Interviewer: The target is a Streptomyces 4'-phosphopantetheinyl transferase domain-containing protein: MPAVAVTRGTGWAGLRESLETTGWAVVWGHLADWQPDPAAGPVPERTPRTEAPGHRGLSERAAGRSSAARTLLRRAVAVATGMDQDVLEVARTPSGRPYLRGVERLSVSLGHTGDLLVAGISRVGPVGVDVELGTRTVRTDALARECCTAHERTALARLPDEERRAALVRLWTLKEAYSKAMGLGLRLPFRDFGFAPVAARESRPPTLRHADGTPATAEGWWFGTLALPRHAVLAVAVSRTAEKRTG

The starting minibinder is: SVLANLTDIQEYLYNPSPLRVMFFALQDDEPFDVDDLSDEQKEKLEKIKKKFYKTVEVWRKLKSDSEEDLRKILDLFEDVLDDFEDLVDEVNS

Predicted starting complex, target first:
């Protein structure tokens, strides 16, 4: 399934086509296109105001990207539903899961990294999306110990050094997308499940594995990863099961 | 109150990629290079990571979605992030 590149004014026919074809769609855009326009009116959202200085350096950069991602999401939902984007309100459950007030039958997901924003919409069940820079320098051993099963770490270790980091980032991004679709986020221990193949090129979708490497039941799930510009990786997880309304 | 408004911390618990970057992939978007830390500063970072994982365990085991319990978890994560920002400030001073 393609991810649809969008600007404020272009790409939206692709979103409609994806929704009609599969019941879900993923769009992506650049931060510069989705930052708040100073001339635009207030954005209808519940934006926290933290006065604690301890988070300022990290929180401010992440908050700016998160706000832009919410703007992208509101536009995508407006296009999907015909509603006026200015009346759409992005809210979050107590666990942090995003939804649109009054449009709870749509499952939504957000992700951002660097100057890239992604949004997922699904009429058919839960959706999770995530995006990470493939060129990101990571501490492979530490991230793999946090995010991978023993079977996955063995598979990563057999890869050439130049491939190992990209494979790890792709796997990590997919696990983030899955955890979002499950509504769990940080509550889901990434060492408790896996995906295979680890080093696969993009010819086949990843398949879910138990921590011991055996195939796991994933009836109704679709998983995929996609390359985006600048070697970024986008991951998508979609379930065709009945969606619970709580996060 | 915290539950009436989204916070950066609450959003990060659902979408934890920034937290994982902070602790495991410190490079182009990082506040410092771990290789530049003194041995004492590395010990501080490890203590912060340990507190983070302990807080994650508390979060995972929480069965209640009450406002009181959620506020307690958010306060614990905020304390971890405050400790981290203190280290960032020390390193970059």

Designer: Every structure and binding outcome here is predicted, not measured.

Interviewer: Is the Y14->W variant a poorer binder than the starting template?

Designer: Yes, far poorer in the prediction. The binder's Y14, in helix 1, lies against target G96, R97, P98, K180 and G183 and hydrogen-bonds to K180's backbone. Tryptophan leaves no reliable binding mode, perhaps because it is bulkier and lacks the hydroxyl.

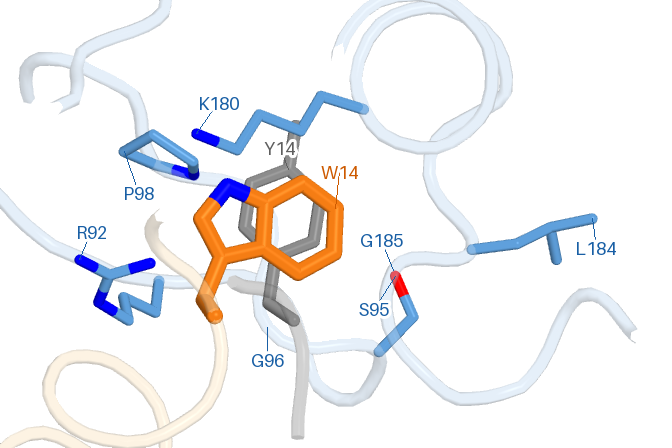
Y14->W near target G96, P98 and K180, with the old side chain gray, the new one orange and target residues blue. Throughout, dashed lines are the polar contacts of just the one model drawn; the text goes by what most predictions agree on, which may be fewer bonds.

Interviewer: Verdict on W59->E?

Designer: Predicted to be severely detrimental. This helix 3 tryptophan rests on target L186 and R187, its backbone hydrogen-bonding to the latter. With glutamate the binder's placement becomes uncertain, suggesting that charge cannot replace the ring's broad surface.

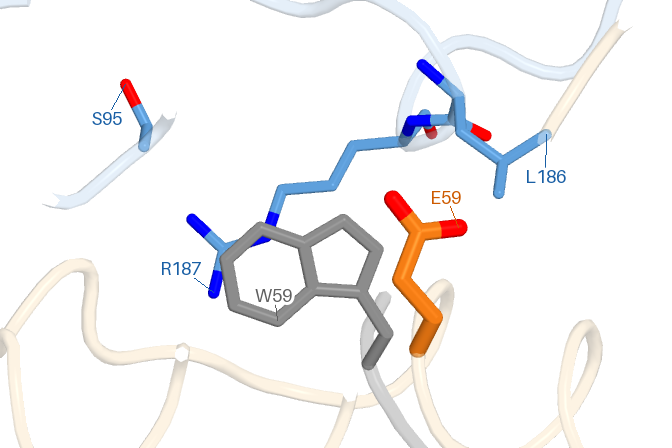
W59->E, overlaid on the template's pose, near target L186 and R187.

Interviewer: Do S17->E, F52->Y and E78->G together help or hurt?

Designer: Neither, as modelled, so the template stays. In helix 2, binder S17 hydrogen-bonds to target D130, E132 and E176; glutamate loses those bonds and puts like charges together. Binder Y52 only grazes target L186, where phenylalanine packed, and position 78 makes no lasting contact. The contacts don't explain this tolerance.

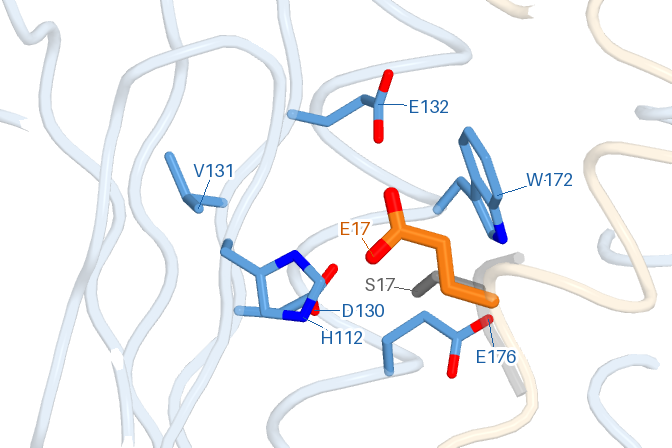
S17->E near target D130, E132, W172 and E176.

Interviewer: Does the M22->Y variant bind less or more avidly than the template?

Designer: About equally, by prediction, and it isn't kept. The helix 2 methionine only brushes target L58 and tyrosine finds no steady partner, so little seems at stake.

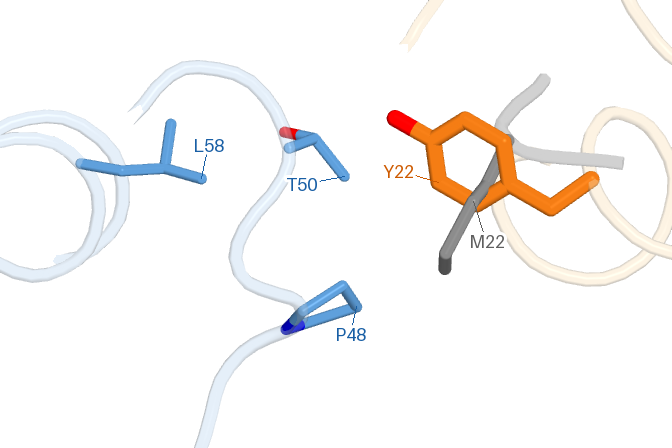
M22->Y near target P48, T50 and L58.

Interviewer: Is the Y14->L variant a poorer binder?

Designer: Yes, it is predicted to be much poorer, with no dependable pose. Since tryptophan fails too, the site around target G96 and K180 probably needs tyrosine's particular combination of ring and hydroxyl.

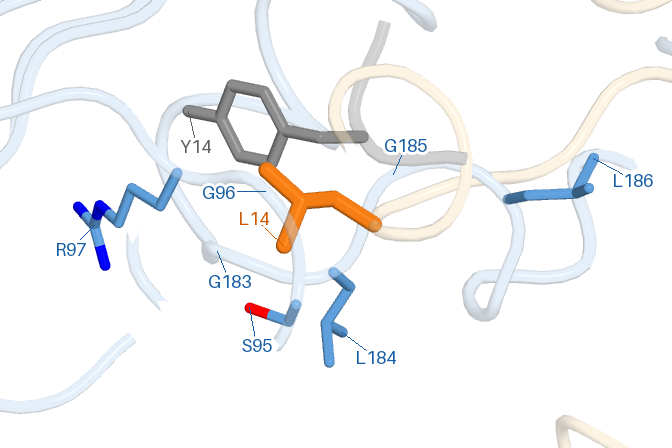
Y14->L, overlaid on the template's pose, near target G96, R97 and G183.

Interviewer: Verdict on S17->I?

Designer: Detrimental in the model. Isoleucine cannot make serine's hydrogen bonds to the target's acidic cluster, and it loses the contact with target W172. The binder shifts, and its Q10 lets go of target P94's backbone.

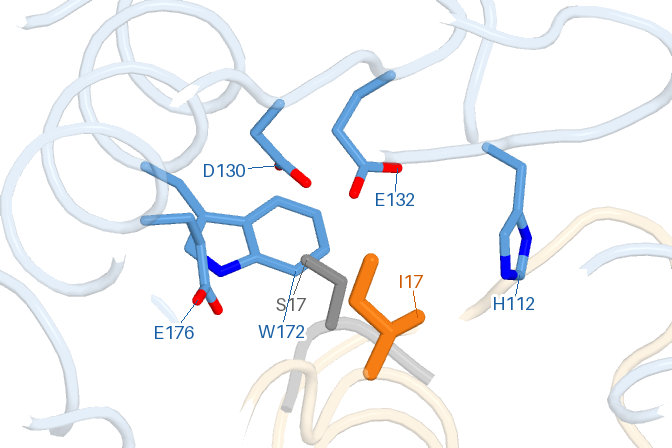
S17->I near target D130, E132, W172 and E176.

Interviewer: Does E11->D help or hurt?

Designer: It hurts predicted binding badly. The helix 1 glutamate hydrogen-bonds to target S66 and forms salt bridges with target R70 and R92. Aspartate gives no trustworthy pose; it keeps the charge but probably lacks the reach.

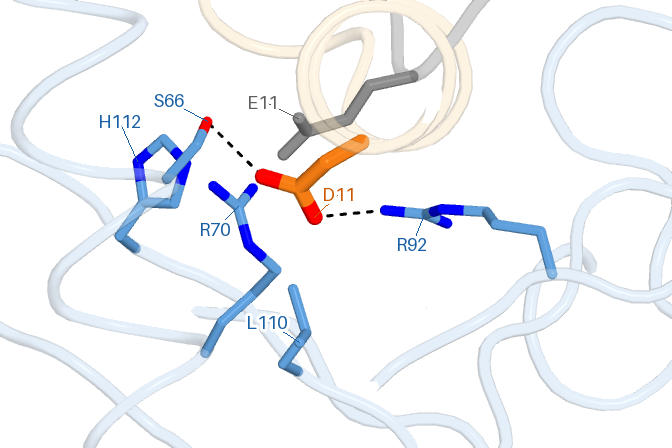
E11->D near target S66, R70 and R92.

Interviewer: Does the D8->Y variant bind less or more avidly?

Designer: More avidly, by prediction, and it becomes the template. Neither residue at this helix 1 position holds a target contact. Elsewhere, binder V21 gains packing with target V138, while binder Y53 loses its hydrogen bond to target E146. The cause of the gain is unclear.

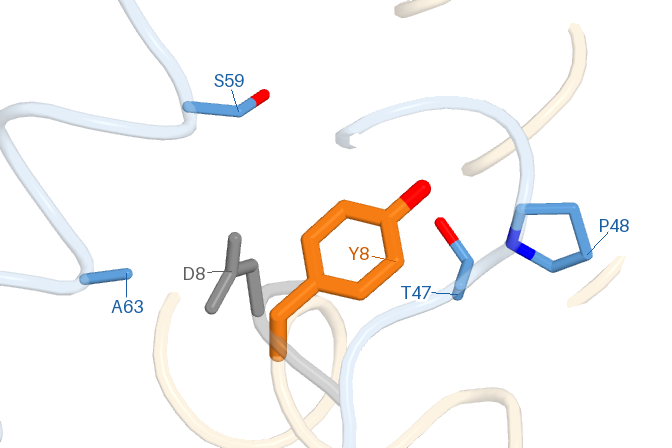
D8->Y near target T47, P48 and S59.

Interviewer: Is the variant with E11->D, N15->D and L70->P poorer than this new template?

Designer: Yes, far poorer as computed, with no convincing placement. In the template, these residues meet target R92, K180 and P94 respectively. E11->D is damaging alone and proline may disrupt helix 4, so N15->D can't be judged here.

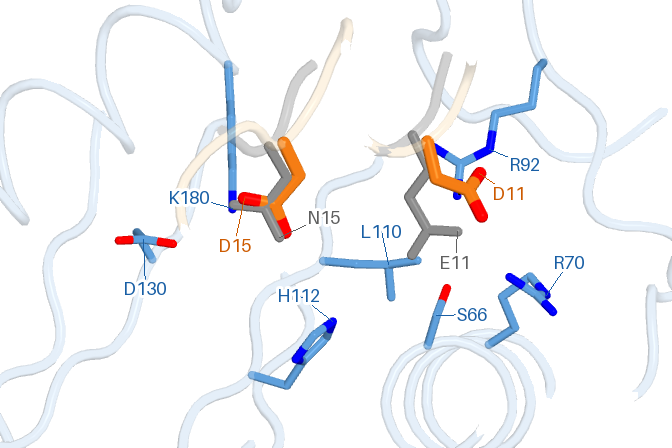
E11->D and N15->D near target R92, D130 and K180.

Interviewer: Verdict on E11->D, D82->Y and E85->P?

Designer: Strongly detrimental, the prediction says. Binder D11 keeps the salt bridge to target R92 but loses the hydrogen bond to target S66. In helix 4, the tyrosine gains contact with target H55, while proline removes a salt bridge to target R56 and may distort the helix. The blame could be shared.

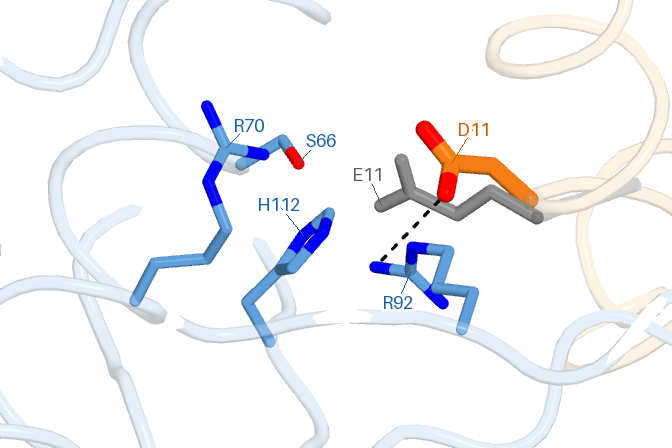
E11->D near target S66, R70 and R92.

Interviewer: Do F24->Y, L26->F and Q27->G help or hurt?

Designer: They hurt greatly in the model, leaving the pose unresolved. In the template, F24 in helix 2 leans on target E146, L26 skims target R139, and Q27 lies along target T137 to R139, hydrogen-bonding to that backbone. Glycine may loosen the binder's loop, but no substitution is isolated.

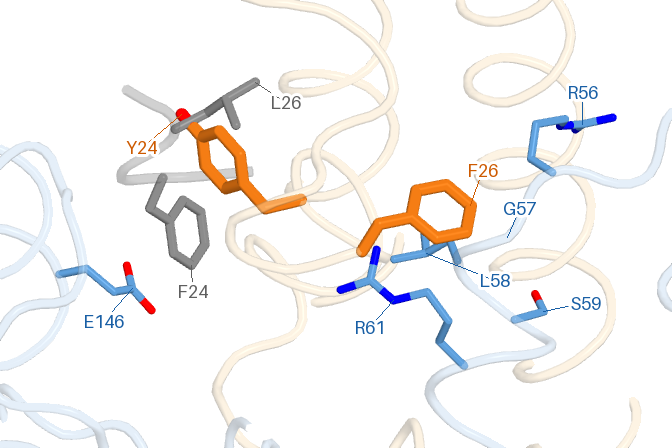
F24->Y and L26->F, overlaid on the template's pose, near target L58, R61 and E146.

Interviewer: With Q27->N, F84->I and D86->L, is binding less or more avid?

Designer: Less avid, by prediction. The shorter asparagine holds target T137 but no longer reaches V138 or R139. In helix 4, binder I84 picks up target L58, and position 86 stays out of contact. Binder Y14 and S17 also lose some packing, so the cause is ambiguous.

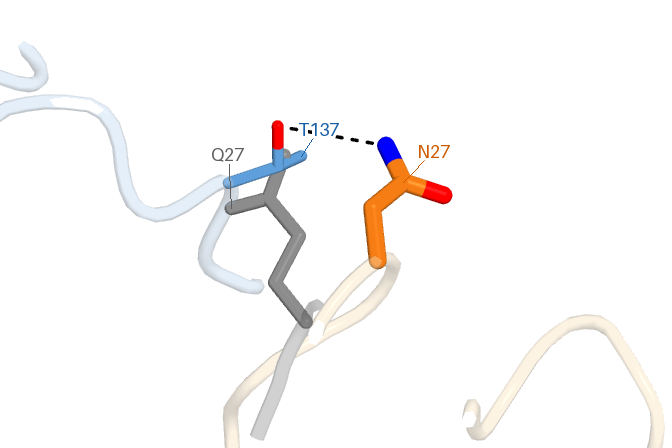
Q27->N near target T137, with the template overlaid on the variant's pose.

Interviewer: Is the A25->Q variant a poorer binder?

Designer: Yes, poorer as modelled. This loop alanine sits against target L143 and makes a backbone-to-backbone hydrogen bond with target R139. Glutamine loses both, suggesting that only a small residue lets the chains come close.

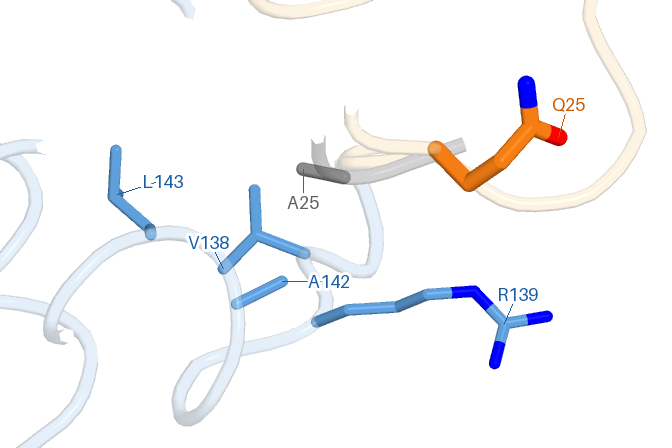
A25->Q near target V138, R139 and L143.

Interviewer: Verdict on S17->H, L62->W and D82->Y?

Designer: Predicted to be detrimental. Histidine hydrogen-bonds to target D130 and E132, whereas the template's serine bonds to E132 and E176. Binder W62 preserves its loop's backbone bond to target R187, and binder Y82 meets target H55. However, binder A25 loses its bond to target R139, which may help offset the added contacts.

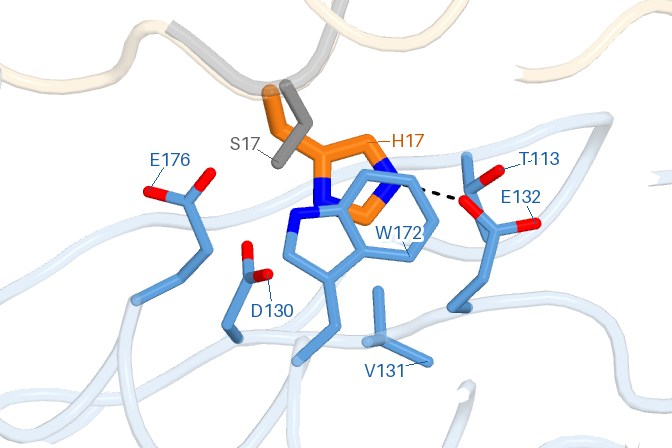
S17->H near target D130, E132 and W172.

Interviewer: Does V21->F help or hurt?

Designer: It hurts the computed binding a great deal. The ring keeps this helix 2 valine's contacts with target R136, V138 and W172 and adds E132. Yet binder A25 again loses its backbone bond, so the extra bulk may displace the neighboring loop.

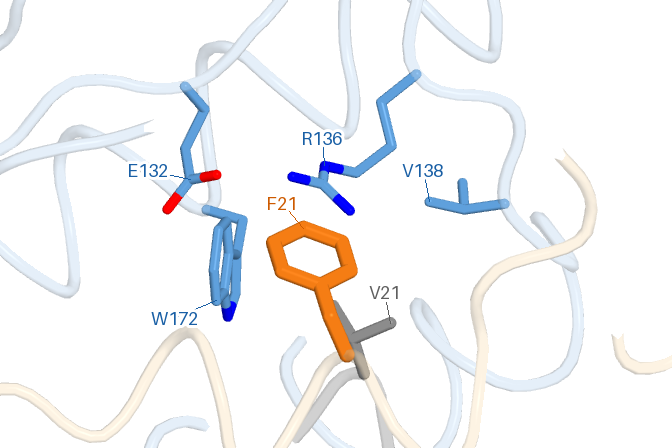
V21->F near target E132, R136, V138 and W172.

Interviewer: Does the L19->F variant bind less or more avidly?

Designer: Less avidly, in the prediction. The helix 2 leucine scarcely reaches target L186, and phenylalanine has no stable contact. Binder Y14, S17 and V21 each lose some packing, so the effect is probably indirect.

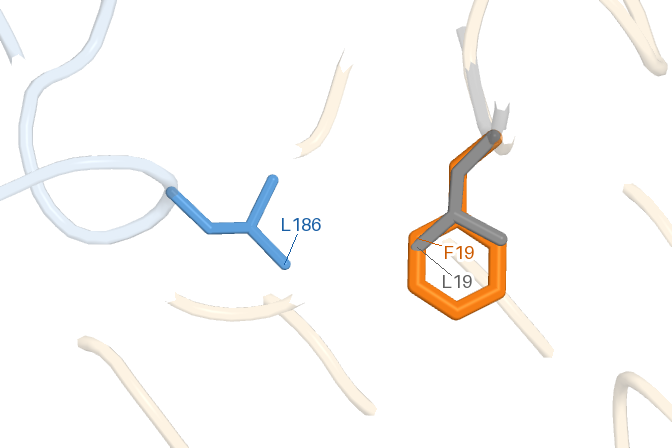
L19->F near target L186.

Interviewer: Is the variant with Y8->D, N15->D and F24->Y a poorer binder?

Designer: No, it is predicted to be better, and becomes the template. In the binder's loop, D15 turns a hydrogen bond with target K180 into a salt bridge, despite the like charge of target D130 nearby. Binder Y24 still rests on target E146, which gains a salt bridge from binder R60, and the restored D8 just brushes target T47. The new charge pairs may explain the gain, but no single substitution can take the credit.

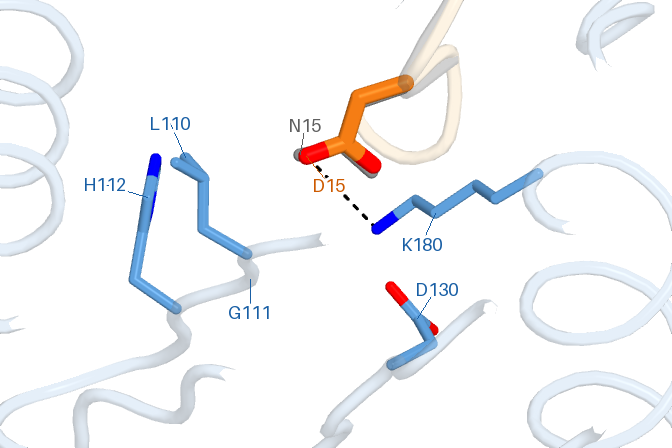
N15->D near target H112, D130 and K180.

Interviewer: Verdict on L81->M?

Designer: Neutral as predicted, so it isn't carried forward. This helix 4 position loses a faint contact with target H55. Binder D28 and D89 gain contacts with target T137 and H55 respectively, without evident benefit.

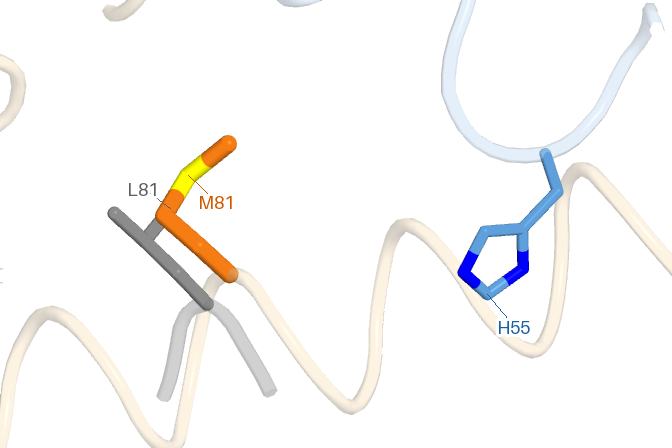
L81->M near target H55.

Interviewer: Which design is best overall?

Designer: The current template, predicted to be far better than the start. With position 8 back to aspartate, it differs only by N15->D and F24->Y: SVLANLTDIQEYLYDPSPLRVMFYALQDDEPFDVDDLSDEQKEKLEKIKKKFYKTVEVWRKLKSDSEEDLRKILDLFEDVLDDFEDLVDEVNS

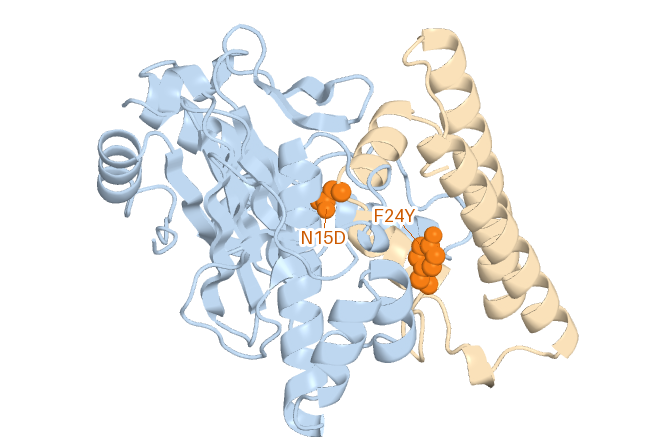
The final complex, with the target pale blue, the binder pale orange and the side chains from N15->D and F24->Y as orange spheres.

Interviewer: What does this target want from a binder?

Designer: The predictions favor a full-length glutamate at binder position 11 for target S66 and R92, tyrosine at 14 for the site around target G96 and K180, and tryptophan at 59 against target R187. Binder L13, P16, V56 and F77 gather around target L186, while binder R20 pairs with target E146 and E176.

They also favor compact residues in and after helix 2: valine at 21, alanine at 25 and a polar serine at 17, though glutamate is tolerated there in one combination. Binder D15 and Y24 are favored together, even though each also appears in a losing combination.

They disfavor isoleucine at 17, added bulk at 19, 21 or 25 and, less certainly, shortening binder Q27 or putting proline in helix 4. Keeping the existing hydrogen bonds and close fit seems to matter more than adding contacts.